# Designing a nanobody against a phage portal protein

How can one binder accommodate charged, polar and oily groups lying side by side? That was the problem posed by this site on a phage portal protein from Clostridiaceae, where loops and helices presented carboxylates, hydrophobic side chains and exposed backbone. Polar groups give up water on burial and need new partners, whereas hydrophobic groups need a close fit.

All structures here were computed, and each change in binding was read from a prediction model's score for the interface, not from experiment.

Target sequence: MKLIEEQYLPEQKEIVISNRFVGENGQPISWKIKALKEKEHQKIKKREGEDIEKYWGRFCANCVVLPNLNDEELLKSYGCHSADEVLKEMLTMGEYMILLKTVREQNCFEERKQNIKYDIKKP

Starting nanobody: QVQLVESGGGLVQAGDSLRLSCAASGLTSGILRMGWFRQAPGREREFVASINRVFGKNYGTDSVKGRFAISRDNAKNTMYLQMNSLKPEDTAVYYCAASRSPDGDASYDYWGQGTQVTVSS

Predicted structure:
Amino acid sequence: MKLIEEQYLPEQKEIVISNRFVGENGQPISWKIKALKEKEHQKIKKREGEDIEKYWGRFCANCVVLPNLNDEELLKSYGCHSADEVLKEMLTMGEYMILLKTVREQNCFEERKQNIKYDIKKP
Amino acid sequence: QVQLVESGGGLVQAGDSLRLSCAASGLTSGILRMGWFRQAPGREREFVASINRVFGKNYGTDSVKGRFAISRDNAKNTMYLQMNSLKPEDTAVYYCAASRSPDGDASYDYWGQGTQVTVSS
Repeated sequence: MKLIEEQYLPEQKEIVISNRFVGENGQPISWKIKALKEKEHQKIKKREGEDIEKYWGRFCANCVVLPNLNDEELLKSYGCHSADEVLKEMLTMGEYMILLKTVREQNCFEERKQNIKYDIKKP
Repeated sequence: QVQLVESGGGLVQAGDSLRLSCAASGLTSGILRMGWFRQAPGREREFVASINRVFGKNYGTDSVKGRFAISRDNAKNTMYLQMNSLKPEDTAVYYCAASRSPDGDASYDYWGQGTQVTVSS
């Protein structure tokens, strides 16, 4: 049933994260971002002793539907072994912060500025 | 360090089909975009079609949409251009090109030597 499926489907958002990635038609390519199901989040929860920046990297990478960050040729092109690494090689710092903000909003992290501001402004 | 070799060109009649192949060899790891260009005598080289592996998008110039289809066999490092309903205006040397950048504005770094396609009326 389409209605039942939509009721349980995590919301997806199309947004331009970077104007540097354009199609052959010269238009920026939209990224597709999803919210995580709790089952998905349980597999990537912050580990004891882990740097919170590394946790958010894994979180972001798992929310990106398009582009496919696990594509083996993409990983090889950037010399990376994981989707969270390739994000940091593909994006500028500002673009990465846009992605992080989008991912947090999509997953219902309220913009209680203290948490987001603190994490984003860390060197 | 990447060689691209086109094949499948030839002389055909208007309305016929041809399938071009582009075999990539050498250091092919990390190639993210591949495309076809064509150049008719006395004309500038023009974009025909491309495939972007990372963003899962195929592009084609307006004059070939609905007639040409691009595909890639990753196991063989080969790209194909299926050309249907060929017209005399499709007569050109067809070139395969490849890029390690997923950005469509980035130039193509590797080029083949071309294959002739001639469509007679």

Numbering ran sequentially along each chain, not by an antibody scheme. Every mutation was made in the binder and judged against the template, the best design up to that point.

## 1. Positions 29, 30 and 53

The first mutant combined serine 29 to histidine and glycine 30 to serine in CDR1 with arginine 53 to asparagine in CDR2. It was inferior by the score, so the starting design remained the template.

Originally, Ser29 grazed the target's Glu73 and Lys76, the Gly30 backbone hydrogen-bonded to Glu73, and Arg53 formed a salt bridge with the target's Asp71. The mutant could not be placed reliably. Losing the charge pair may have mattered, but the three effects were inseparable.

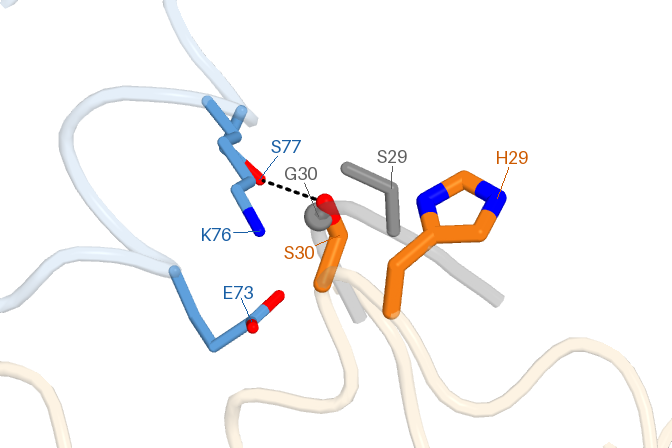
Glycine 30 to serine and serine 29 to histidine near target Glu73, Lys76 and Ser77, with old side chains gray, new ones orange and target residues blue. Throughout, dashed lines are the polar contacts of just the one model drawn; some don't hold up in repeat predictions, and the text doesn't count them.

## 2. Position 105

Changing aspartate 105 to glycine in CDR3 gave a mutant superior by the score, which became the template.

The aspartate had rested against the target's Val22, while glycine only brushed Val22 and Gly23. Since contact decreased, the benefit perhaps came from removing a carboxylate from a hydrophobic neighbour, or from freeing the loop.

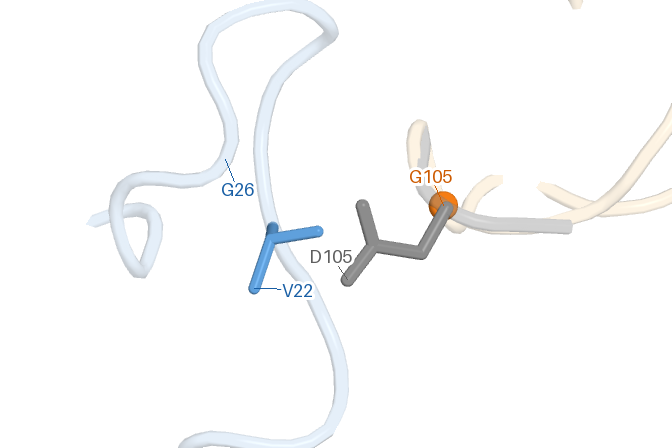
Aspartate 105 to glycine, with target Val22 and Gly26.

## 3. Position 103

Aspartate 103 to threonine, also in CDR3, proved superior by the score and was carried forward.

Aspartate had packed against the target's Phe21 and hydrogen-bonded to the backbone of Val22. Threonine kept both interactions and added a bond to the target's Arg20 backbone. A hydroxyl can both donate and accept hydrogen bonds, which probably suited this exposed main chain.

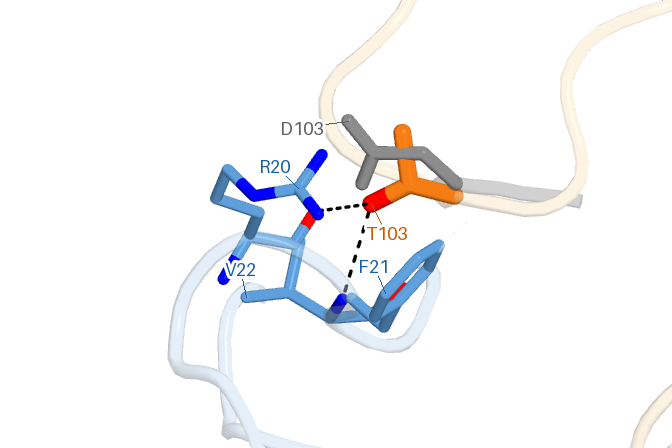
Aspartate 103 to threonine, with target Arg20, Phe21 and Val22.

## 4. Position 108

With tyrosine 108 to lysine in CDR3, the mutant was inferior by the score and was set aside.

Tyrosine had both hydrogen-bonded to and leaned against the target's Glu24. Lysine made a salt bridge instead, but binder Tyr59 lost its packing with Glu24, and binder Pro102 with target Phe21. The charge pair apparently could not replace the ring's support.

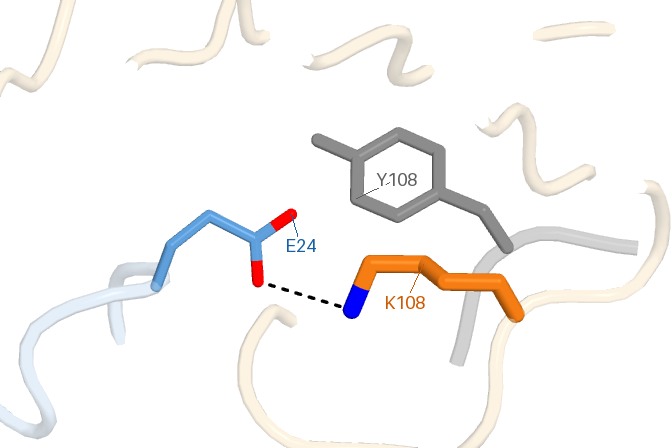
Tyrosine 108 to lysine, with target Glu24.

## 5. Position 104

Glycine 104 to arginine in CDR3 was far inferior by the score, and the template stood.

Glycine had joined the target's Val22 through a hydrogen bond between backbones. Arginine scarcely reached Val22, and that bond passed to binder Gly105. Binder Thr103 lost its own bond to Val22, while Pro102 moved from target Phe21 to Tyr78. The bulky side chain seemed to push the loop out of register.

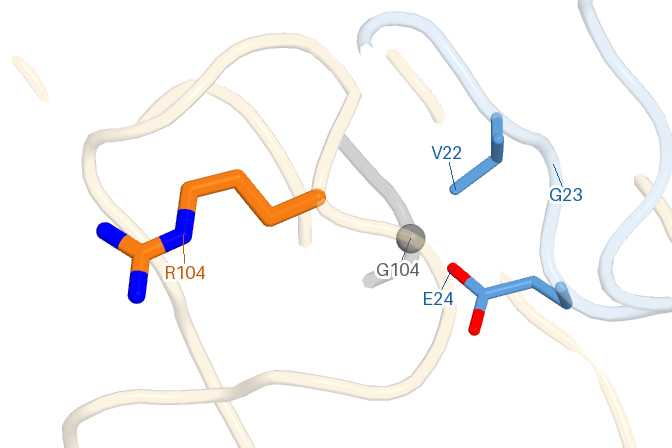
Glycine 104 to arginine, with target Val22, Gly23 and Glu24.

## 6. Position 108

By the score, tyrosine 108 to asparagine was greatly inferior, and it was discarded.

Asparagine kept no lasting contact where tyrosine had engaged the target's Glu24. Binder Tyr59 also left target Gly23 and Glu24, and binder Leu32 left target Ser77. Reach probably mattered: the long lysine had still met Glu24, whereas this short amide did not.

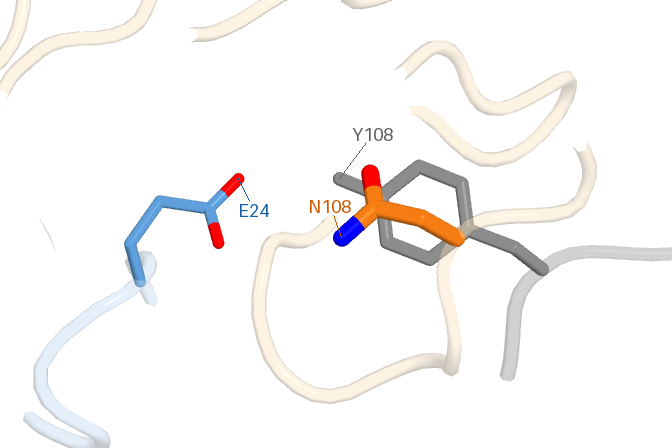
Tyrosine 108 to asparagine, with target Glu24.

## 7. Position 33

Replacing arginine 33 with aspartate in CDR1 produced a mutant far inferior by the score, which was not retained.

A salt bridge to the target's Glu24 gave way to two neighbouring negative charges, which would be expected to repel. Binder Ser50 stopped packing against Glu24, and Thr103 lost its bond to the target's Arg20 backbone. New contacts elsewhere, including binder Tyr59 with target Asn25, did not compensate.

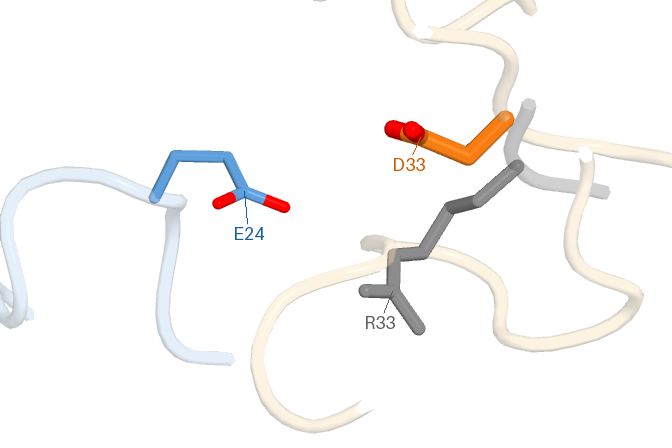
Arginine 33 to aspartate, with target Glu24.

## 8. Position 55

The mutation of phenylalanine 55 to serine in CDR2 was sharply inferior by the score and was dropped.

The ring had nestled among the target's Phe21, Ile29, Trp31 and Pro67. With serine, no dependable binding arrangement emerged. A small hydroxyl side chain could hardly cover this hydrophobic patch, suggesting that the ring had served as an anchor.

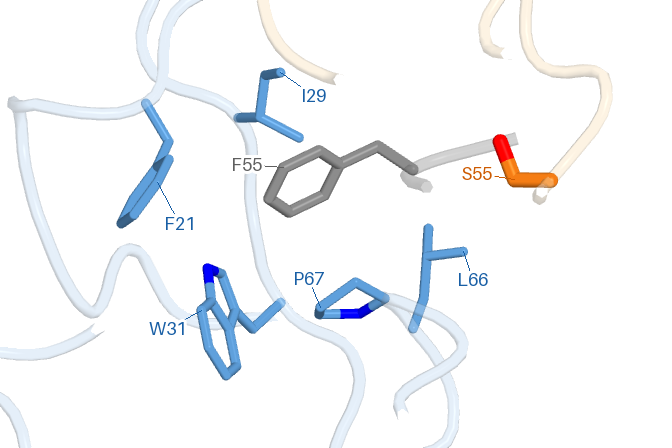
Phenylalanine 55 to serine, laid onto the earlier design's pose, with target Phe21, Ile29, Trp31, Leu66 and Pro67.

## 9. Position 32

Leucine 32 to glycine in CDR1 left the mutant far inferior by the score, so leucine stayed.

Leucine had lain against the target's helical residues Glu73, Leu74 and Ser77, and glycine held none of them. Hydrogen bonds from binder Arg100 to target Ser77 and from binder Thr103 to target Arg20 also disappeared. Removing the hydrophobic side chain probably unsettled the wider interface.

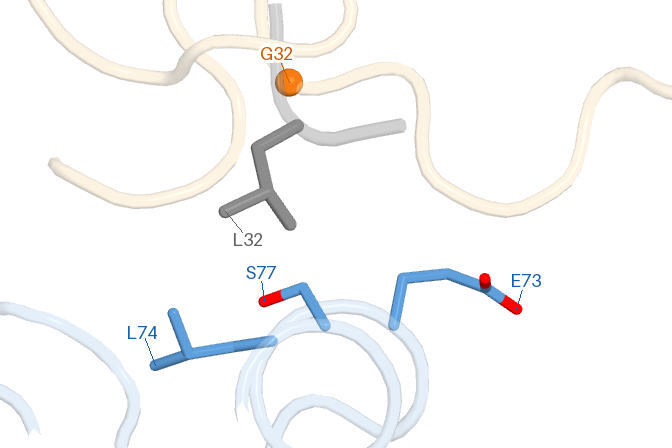
Leucine 32 to glycine, with target Glu73, Leu74 and Ser77.

## 10. Positions 56, 57 and 107

Glycine 56 to glutamate and lysine 57 to arginine in CDR2 came together with serine 107 to glycine in CDR3. The combination was superior by the score, and all three entered the template.

Glu56 packed against the target's Leu66, which glycine had only skimmed. Arg57, like the lysine, lightly touched target Ile29, and now Gly23 too. Position 107 made no persistent contact in either form, while binder Pro102 gained packing with target Tyr78. Broader coverage may have helped, but no single mutation could be credited.

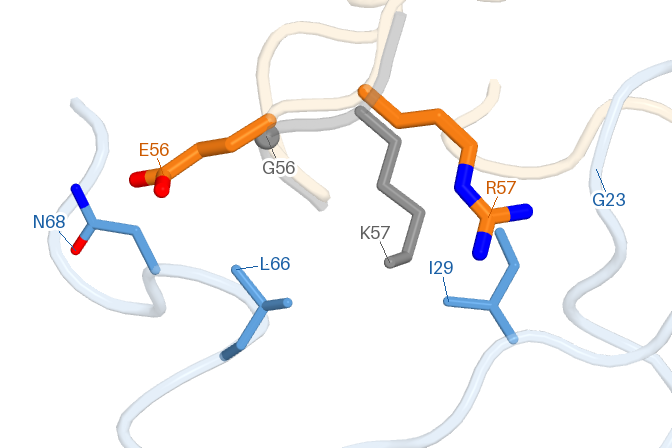
Lysine 57 to arginine and glycine 56 to glutamate, with target Gly23, Ile29, Leu66 and Asn68.

## 11. Position 32

Leucine 32 to valine was superior by the score, making this mutant the template.

Valine retained leucine's packing against the target's Glu73 and Leu74 but gave up Ser77, so the contacts alone did not explain the gain. Taken with glycine, the result suggested that a hydrophobic side chain was needed here and that a compact one fitted better.

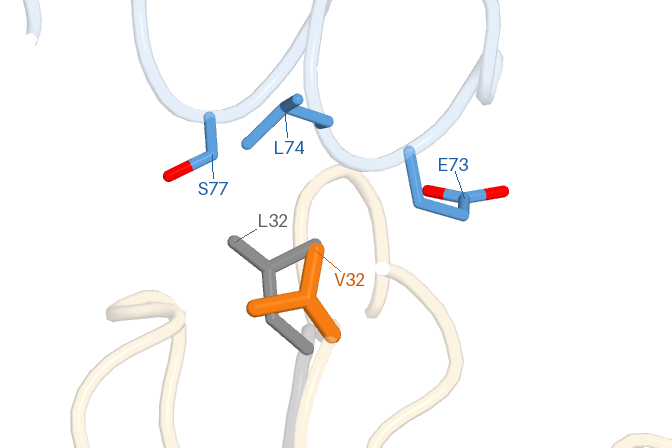
Leucine 32 to valine, with target Glu73, Leu74 and Ser77.

## 12. Position 57

For arginine 57 to methionine, the result was far inferior by the score, and arginine was kept.

In this template, Arg57 packed against the target's Ile29. Methionine might have suited that neighbour, yet the predicted placement became uncertain. One packing contact hardly explained this, although the positive charge shared by lysine and arginine may have helped at a site with several acidic residues.

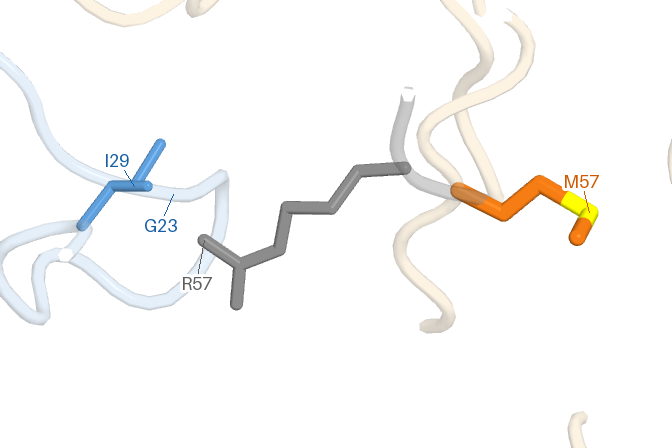
Arginine 57 to methionine, laid onto the earlier design's pose, with target Gly23 and Ile29.

## 13. Position 33

Arginine 33 to alanine was also far inferior by the score and went no further.

The salt bridge to the target's Glu24 vanished, as did binder Tyr108's packing on it and the bonds from binder Thr103 and Gly104 to the target backbone. Unlike aspartate, alanine introduced no repulsion, implying that the arginine itself was valuable.

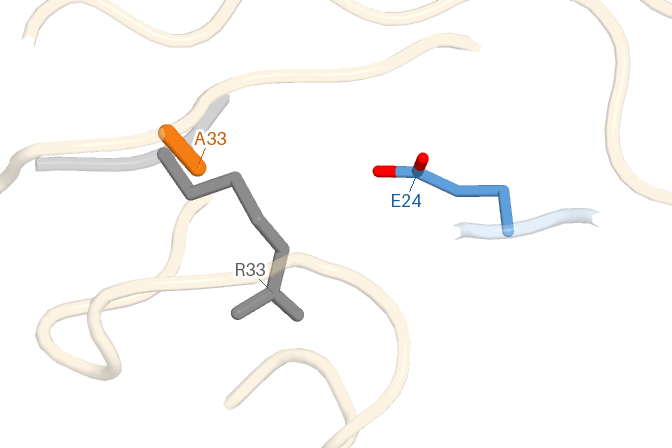
Arginine 33 to alanine, with target Glu24.

## 14. Position 103

Exchanging threonine 103 for leucine was inferior by the score, leaving the template unchanged.

Leucine still packed against the target's Phe21 but lacked threonine's hydrogen bonds to the Arg20 and Val22 backbone. Binder Pro102 also lost contact with Phe21. Together with aspartate, this suggested that hydrogen bonding counted for more here than hydrophobic bulk.

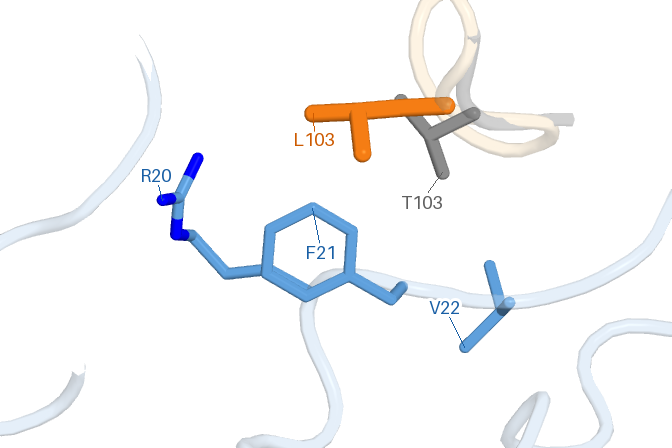
Threonine 103 to leucine, with target Arg20, Phe21 and Val22.

## 15. Position 104

Glycine 104 to alanine was about level with the template by the score and was not adopted.

The backbone bond to the target's Val22 survived, and alanine added packing against Val22, Gly23 and Glu24. There appeared to be room for a methyl group, though filling it brought no clear benefit.

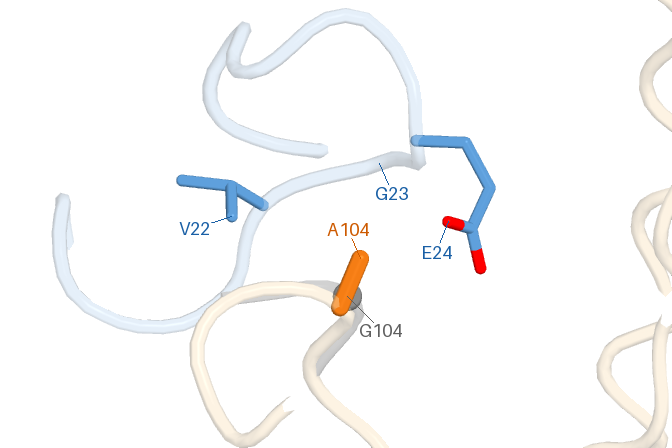
Glycine 104 to alanine, with target Val22, Gly23 and Glu24.

## 16. Position 104

The score was likewise essentially unchanged by glycine 104 to serine, so glycine remained.

Serine preserved the bond to the target's Val22, packed as alanine had, and added hydrogen bonds to Glu24 and its backbone. These perhaps only repaid the cost of shedding water. Across this position, keeping the backbone bond seemed to matter more than adding contacts.

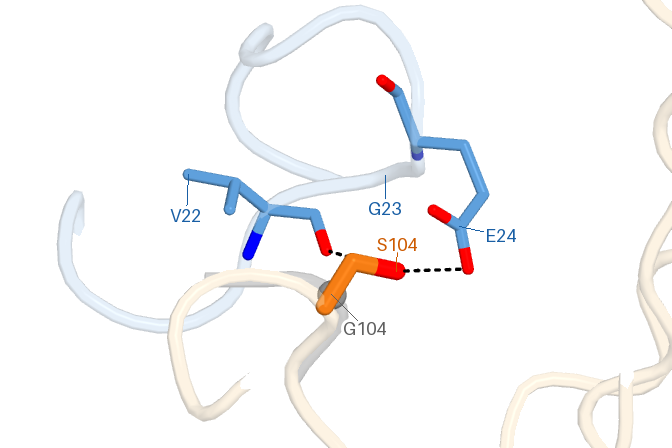
Glycine 104 to serine, with target Val22, Gly23 and Glu24.

## 17. Positions 30, 100 and 102

Glycine 30 to arginine in CDR1 accompanied arginine 100 to glutamine and proline 102 to glutamate in CDR3. This mutant was far inferior by the score, and none of the three was kept.

The backbones of Gly30 and Arg100 had hydrogen-bonded to the target's Glu73 and Ser77, respectively, while Pro102 lay against target Phe21 and Tyr78. The mutant found no convincing position. Crowding at position 30 or a charge beside the aromatic rings could have contributed, but neither was tested alone.

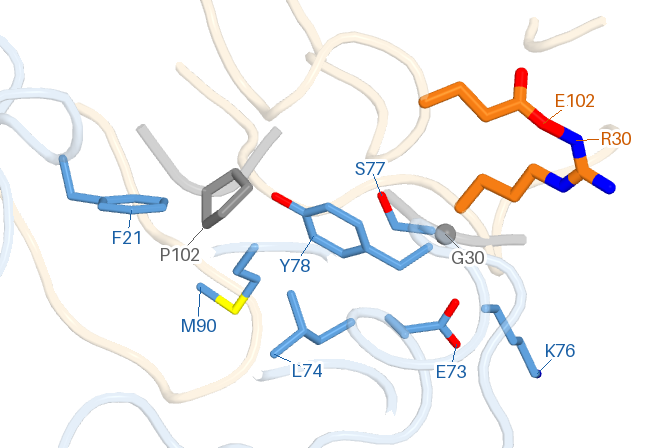
Proline 102 to glutamate and glycine 30 to arginine, laid onto the earlier design's pose, with target Phe21, Glu73, Leu74, Lys76, Ser77, Tyr78 and Met90.

## 18. Position 53

Arginine 53 to histidine came out far inferior by the score and was rejected.

Arginine had packed against the target's Asp71 and Glu73 and formed a salt bridge with Asp71. Histidine instead met target Phe21 in a different pose. Being shorter and mostly neutral, it probably could not hold the acidic patch, a limitation that asparagine in the first mutant would have shared.

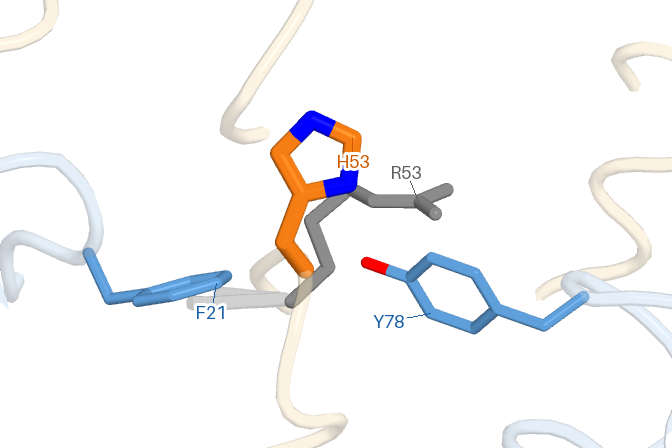
Arginine 53 to histidine, with the old binder laid onto the new pose, beside target Phe21 and Tyr78.

## The final design and what the target favored

The best design overall was mutant 11, carrying Val32, Glu56, Arg57, Thr103, Gly105 and Gly107. It was far superior to the start by the score, and its interface was predicted with confidence.

Final nanobody: QVQLVESGGGLVQAGDSLRLSCAASGLTSGIVRMGWFRQAPGREREFVASINRVFERNYGTDSVKGRFAISRDNAKNTMYLQMNSLKPEDTAVYYCAASRSPTGGAGYDYWGQGTQVTVSS

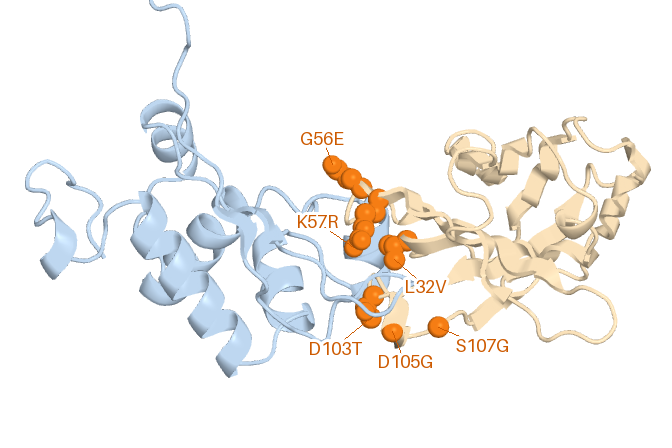
The whole final complex, with the target pale blue, the binder pale orange and side chains that differ from the start as orange spheres.

Around the target's acidic residues, the predictions favored binder Arg33 and Tyr108 at Glu24, and binder Arg53 at Asp71. For hydrophobic packing, they favored Phe55 on the target's Phe21, Ile29 and Pro67, and a compact valine at position 32 against target Leu74. Arginine was preferred to methionine at binder position 57.

Along the target backbone at Arg20 and Val22, the preferred CDR3 had a hydrogen-bonding threonine at 103, a small residue at 104 and glycine rather than aspartate at 105. The predictions argued against removing the arginines, placing an acid at 33, stripping the side chains at 32, 55 or 108, and crowding position 104.